The target is a DUF1508 domain-containing protein from Rhizocola hellebori.

Target sequence: MAGIGPTGWTLEGRWWNGAYGRIARRDMWLYTNGYVWRVEARQGDGDAAVWSKQFTSEQLARELAAQMMARSGDQWRDLTSLVQSPPTAGR

Starting nanobody (VHH), numbered sequentially along the chain: DVQLVESGGGSVQAGGSLRLSCAASGKTFDIVIMGWFRQAPGKEREGVAAGSRSGGATYYADSVKGRFTVSLDNAENTVYLQMNSLKPEDTALYYCAAAVLDGGSSPSRDAYDYWGQGTQVTVSS

Modelled complex:
């Protein structure tokens, strides 16, 4: 998990395809370090991305993630508000 | 697996227009985003404009907004850059680039997987 600020990473999006198990489960992650926006695809419950790409544009990064999810045909759930920690704002 | 071929560069006077084209061939089904970069002598390469094949997202550098338009022709796997109201500071080598969905390759951190050879645009005052 990256820290805060220009060299740190913050999670800006998380999506789950609604499936369970190491073969069928897919997650998409979006995070930024202030300079670049990184999209990661993950499979199963593994800790590592199976691929990642990064852009300097948030809109293009979000579009890539959206196209990955649209091509899968699954009903993706947006988990972003559940995994962000806004209650510690100001801290 | 993807080849990008640019065309349409050239010389024009300030205030003029040019239209760049970039045709993709090969395994084009996985292309999601196509875009344009430029590099002037003595400067770093910068993103100019990009668009998604879905039409859901576009990007323009602040320096070209309102003057340049990116568009994609999915049937021909071609991206265009319409450049209007050209200025001498638009003089650069313009590159086409494509980002693909990674259908099984090793993880990659660069968004754009394929690049063209570049086409020169020169704008004289």
């Amino acid at each position: 998990m990256a820290g805060i600020g220009p060299t740190g990473w913050t999670l800006e999006g998380r999506w789950w395809n609604g499936a369970y198990g190491r073969i069928a489960r897919r997650d998409m992650w979006l995070y930024t370090n202030g300079y670049v926006w990184r999209v990661e695809a993950r499979q199963g419950d593994g800790d590592a991305a199976v691929w990642s790409k990064q852009f300097t544009s948030e809109q293009l990064a979000r579009e890539l993630a959206a196209q990955m999810m649209a091509r899968s045909g699954d009903q993706w759930r947006d988990l972003t508000s559940l995994v962000q920690s806004p209650p510690t704002a100001g801290r | 697996d993807v080849q990008l071929v640019e065309s349409g560069g050239g010389s024009v006077q300030a205030g003029g227009s040019l239209r760049l084209s970039c045709a993709a061939s090969g395994k084009t089904f996985d292309i999601v985003i196509m875009g344009w970069f430029r590099q002037a002598p003595g400067k770093e390469r910068e993103g100019v404009a990009a668009g998604s094949r879905s039409g859901g997202a576009t990007y323009y550098a602040d320096s070209v907004k309102g003057r340049f338009t990116v568009s994609l022709d999915n049937a021909e796997n071609t991206v265009y850059l319409q450049m209007n109201s050209l200025k001498p500071e638009d003089t650069a080598l313009y590159y086409c680039a494509a980002a693909v969905l990674d259908g099984g390759s090793s993880p990659s951190r660069d968004a754009y997987d394929y690049w063209g050879q570049g086409t020169q645009v020169t704008v004289s005052s």

All structures here are computed, and every verdict on whether a mutation helps, harms or preserves binding is a prediction, not a measurement.

The mutant T58I+Y59R+D113E ranks far below the starting nanobody, which serves as the template. It cannot be placed on the target with confidence, so only the old contacts are known. In CDR2, T58 grazes target Q59 and Y59 rests against target S57 and L60, while D113 in CDR3 forms a salt bridge with target K53. Arginine may be a poor substitute for a ring beside leucine, and the longer glutamate may misplace its charge, but these effects cannot be separated.

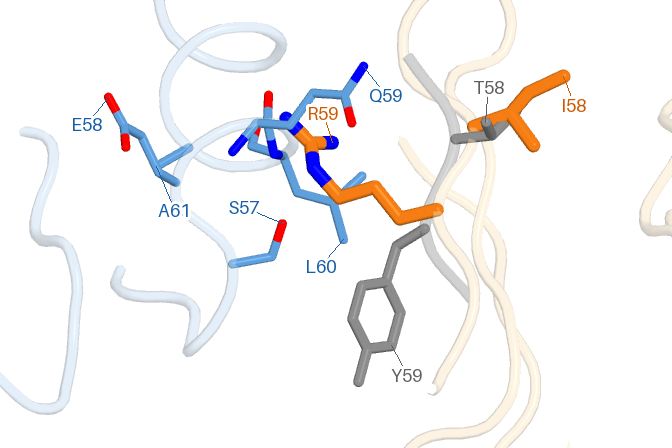
Y59R and T58I near target S57, Q59 and L60, with old side chains in gray, new ones in orange and target residues in blue. Only one of the repeated predictions is pictured each time, with dashes for its possible hydrogen bonds; the text follows the consensus of the predictions, so the two can differ.

With L101F, the nanobody is expected to be a much weaker binder. L101, in CDR3, lies against M68 and R71 of the target helix, and the mutant has no reliable pose. Phenylalanine keeps the hydrophobic character but is larger and more rigid, which the loop may not accommodate in this template.

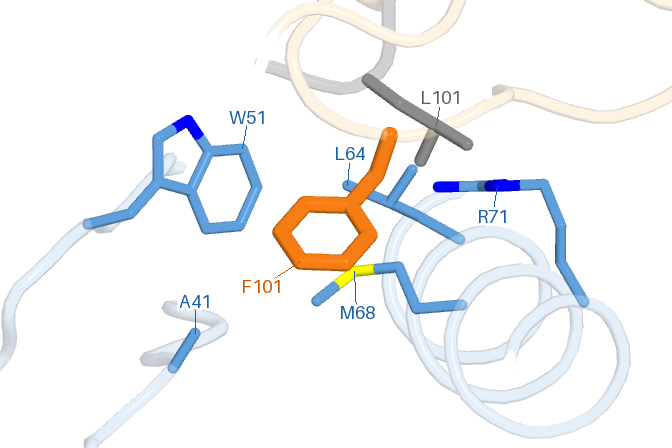
L101F with target L64, M68 and R71.

D113L ranks much lower than the template. Leucine resembles aspartate in shape but has no charge to offer target K53. No dependable complex emerges, which suggests that the salt bridge helps anchor CDR3.

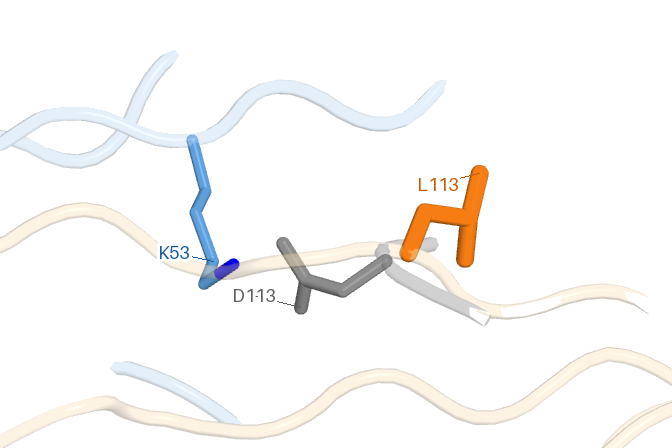
D113L beside target K53.

For D30E+S54E+S108L, the prediction is far weaker binding. In the template, D30 in CDR1 only brushes target R71, S54 in CDR2 hydrogen-bonds to target E63 and Q67, and S108 in CDR3 bonds to the backbone of target S52. The mutant's pose is uncertain. Repulsion between the new glutamate at binder position 54 and target E63 is plausible, although either accompanying mutation could contribute.

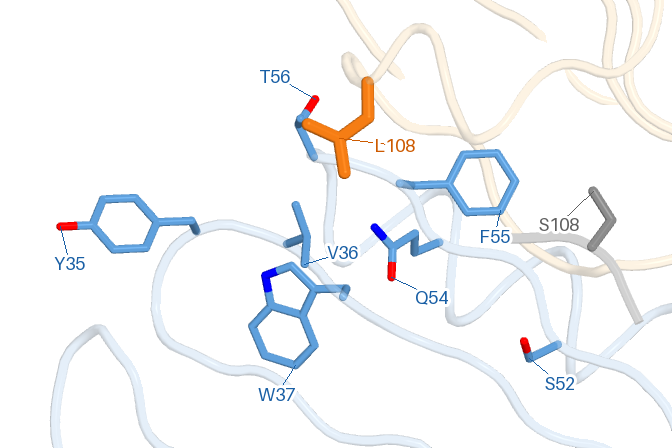
S108L near target S52, Q54 and F55.

G56R+L101F+A111G ranks higher and becomes the template. In CDR2, G56 made only glancing contact with target Q59 and E63, whereas R56 forms a salt bridge with E63. F101 lies against target M68 and R71, as leucine did. In CDR3, G111 keeps the backbone pairing with target Q54 but gives up alanine's packing against Q54 and F55. Nearby, binder A99 now meets target F55, and binder V100 loses its backbone hydrogen bond to target K53.

The new salt bridge is an attractive explanation, but it is not tested alone. Since L101F by itself is strongly unfavorable, its effect evidently depends on one or both of its companions.

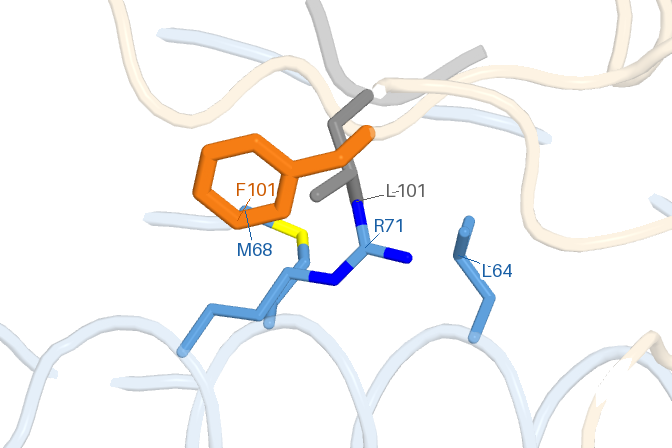
L101F among target L64, M68 and R71.

T58S+Y59R+S106T falls far below this template and yields no trustworthy pose. Binder T58 and S106 have only marginal contacts, with target Q59 and W51 respectively, while Y59 covers target S57 and L60. Both mutants containing Y59R fare badly, which casts suspicion on the loss of the aromatic ring without isolating it.

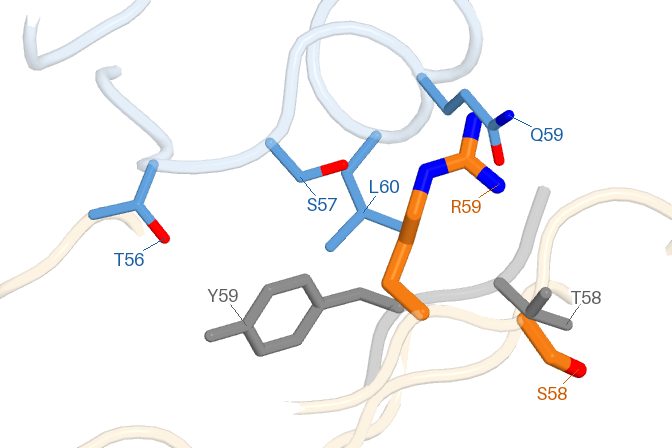
Y59R and T58S near target S57, Q59 and L60.

A99D is expected to bind much more weakly. The methyl group of A99, in CDR3, sits against target F55, and the mutant's position cannot be established. A carboxylate pressed against that ring would probably lose water without gaining a good polar partner.

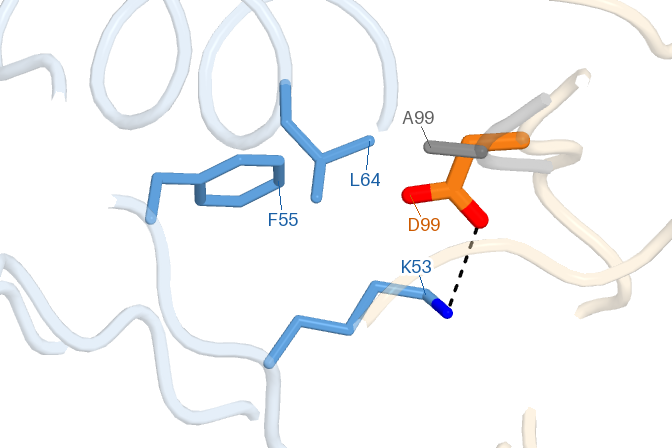
A99D with target K53, F55 and L64.

A large drop in rank follows D113W, again without a credible complex. Tryptophan offers a broad surface but cannot replace the salt bridge to target K53. Together with D113L, this suggests that the position needs its charge more than it needs hydrophobic bulk.

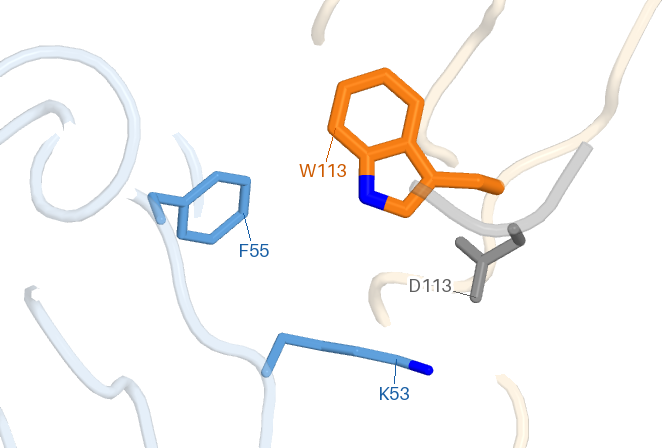
D113W beside target K53 and F55.

F29W ranks about level with the template, which is retained. In CDR1, F29 hydrogen-bonds to target R71 through its backbone, whereas W29 makes only slight contact with that arginine. Neither the larger ring nor the loss of this bond appears to matter much.

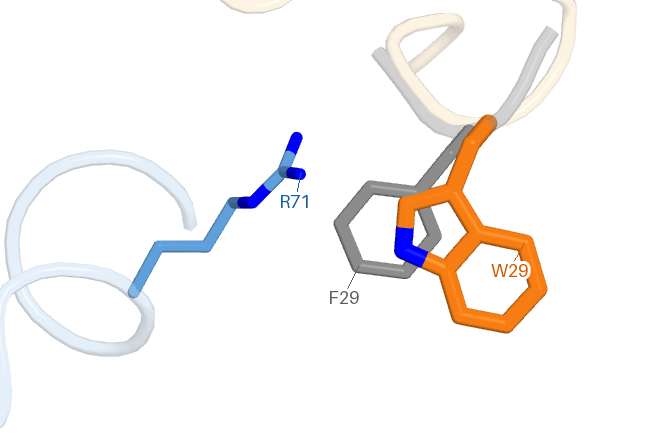
F29W next to target R71.

D102N is expected to be a stronger binder and is carried forward. D102, in CDR3, had a backbone hydrogen bond to target W51, yet N102 has no persistent contact with the target. The gains appear further along the loop: the G103 backbone now bonds to target W51, S105 bonds to the backbone of target S52, and S106 pairs with S52 backbone to backbone. Replacing the charge with a neutral amide seems to let CDR3 settle differently along the target strand. A mutation can thus help through its neighbors.

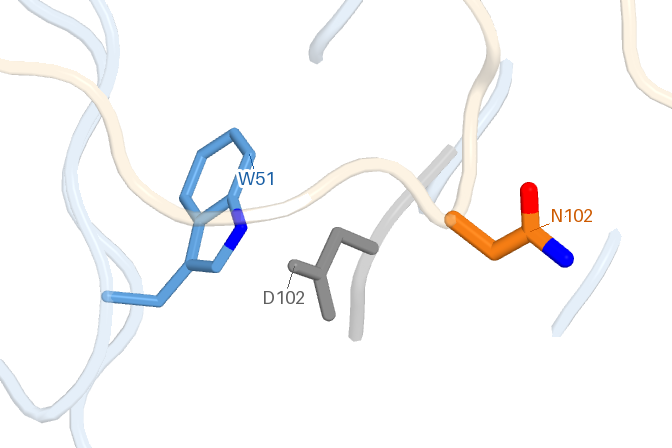
D102N near target W51.

S54H+F101E+R109L ranks far lower, and its binding mode is unresolved. In the template, S54 hydrogen-bonds to target E63 and F101 rests on target R71. R109, in CDR3, lies against target V36 and pairs its backbone with target F55 and T56. Histidine may crowd the serine's site, glutamate removes an aromatic surface, and leucine shortens the reach at position 109. The individual costs are unknown.

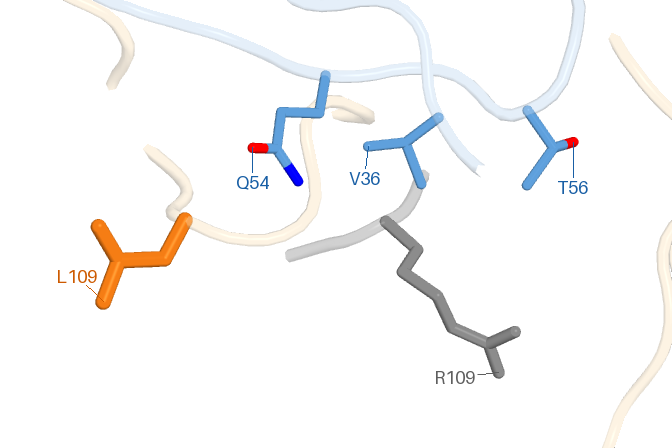
R109L with target V36, Q54 and T56.

Much weaker binding is also predicted for I31R+S105P+R109E, which has no well-defined pose. I31, in CDR1, scarcely reaches target R71, and an arginine there could bring like charges together. S105 lies on target W51 and bonds to the backbone of target S52, where proline could donate no hydrogen bond. R109E reverses the charge of the residue resting on target V36. Any of these could be responsible.

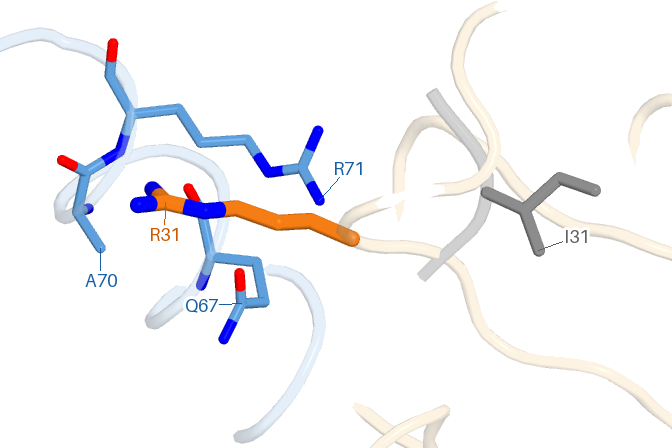
I31R near target Q67, A70 and R71.

The mutant F29Y+G103P+S108G ranks below the template. Y29 keeps the backbone bond to target R71 and adds packing against it, while position 108 remains only loosely in touch with the target strand. P103 leans on target W51 but loses the backbone hydrogen bond that glycine made, and the bonds from binder S105 and S106 to target S52 disappear too. Proline lacks an amide hydrogen and restricts the backbone, so it is the likeliest cause, though it is not tested separately.

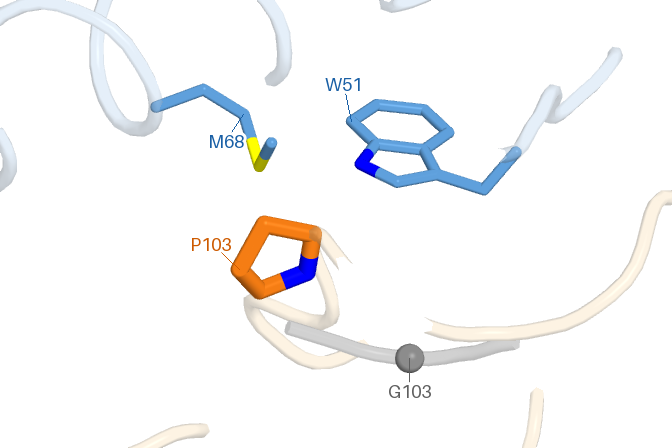
G103P with target W51 and M68.

I33L ranks higher and becomes the new template. This CDR1 residue keeps its contacts with target F55 and L60 and, as leucine, also reaches target E63. Moving the branch one carbon further from the backbone preserves size and hydrophobicity, and apparently gives a better fit where the target's strand and helix meet.

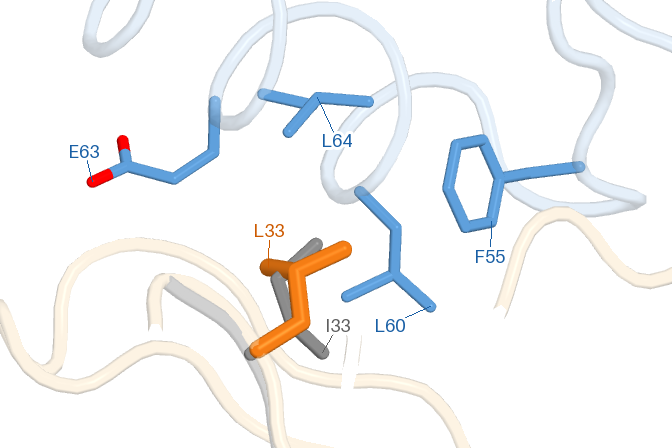
I33L among target F55, L60, E63 and L64.

T58V leaves predicted binding essentially unchanged and is not adopted. Binder T58 only skims target S57 and Q59, while V58 makes a backbone hydrogen bond to Q59. Elsewhere, binder P107 loses its backbone bond to target Q54. The gain and loss may cancel, and the threonine hydroxyl seems dispensable.

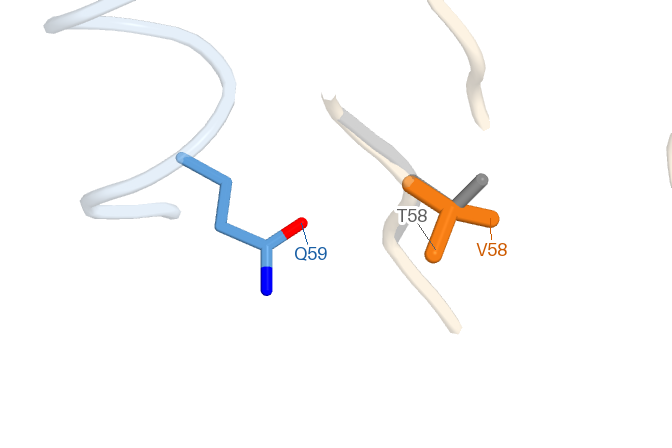
T58V beside target Q59.

With S108D the rank stays about the same, and so the template stands. Serine and aspartate alike make little contact with target Q54, and the bond from binder P107 to Q54 is again lost. In this template, position 108 appears peripheral enough to tolerate a charge.

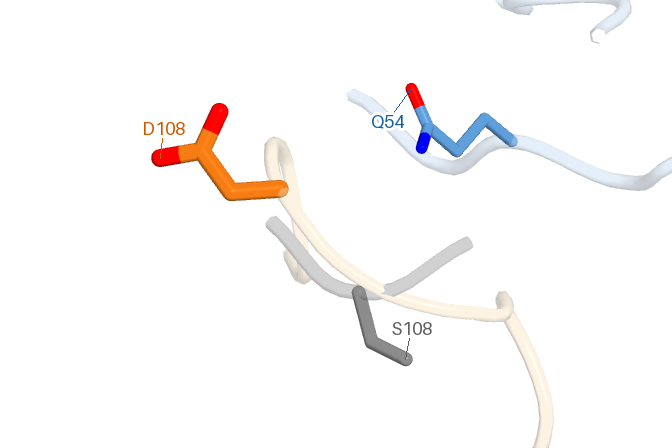
S108D beside target Q54.

The best design overall carries I33L+G56R+L101F+D102N+A111G. It ranks far above the starting nanobody, and its interface is predicted with confidence.

Final sequence: DVQLVESGGGSVQAGGSLRLSCAASGKTFDIVLMGWFRQAPGKEREGVAAGSRSGRATYYADSVKGRFTVSLDNAENTVYLQMNSLKPEDTALYYCAAAVFNGGSSPSRDGYDYWGQGTQVTVSS

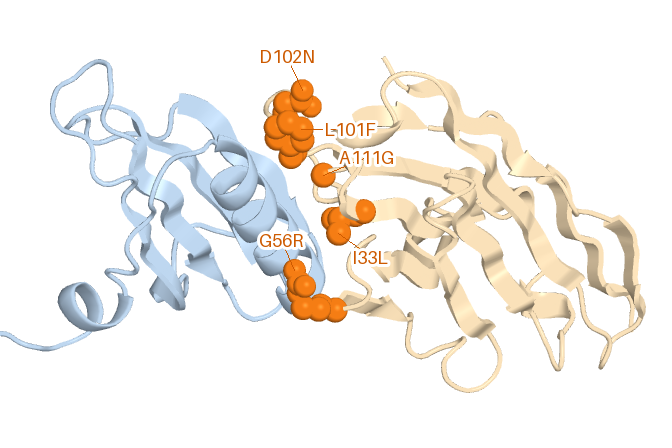
The final complex, with the target in pale blue, the binder in pale orange and the side chains that differ from the start as orange spheres.

The predictions favor a binder that grips both the target strand from W51 to F55 and the helix from Q59 to R71. Along the strand, much of the recognition runs through the backbone: binder G103 bonds to target W51, S105 and S106 to target S52, and G111 to target K53 and Q54. Neutral asparagine is preferred over aspartate at binder position 102, apparently because it supports this arrangement.

Target F55 and L60 call for nonpolar partners, supplied by binder L33, Y59 and Y112, with V32 covering target L64. Binder F101 covers target M68 and R71, but is favored only in a combination that includes R56 and G111. Complementary charges complete the interface, with binder D113 facing target K53 and binder R56 facing target E63, where the small S54 adds a hydrogen bond.

The clearest things to avoid are a hydrophobic replacement for binder D113 and an acid at binder position 99. Evidence from combined mutations also argues, less firmly, against prolines at binder positions 103 and 105, larger residues at 54, and replacing Y59 or R109. Binder positions 29, 58 and 108 accept some substitutions, but with no predicted gain.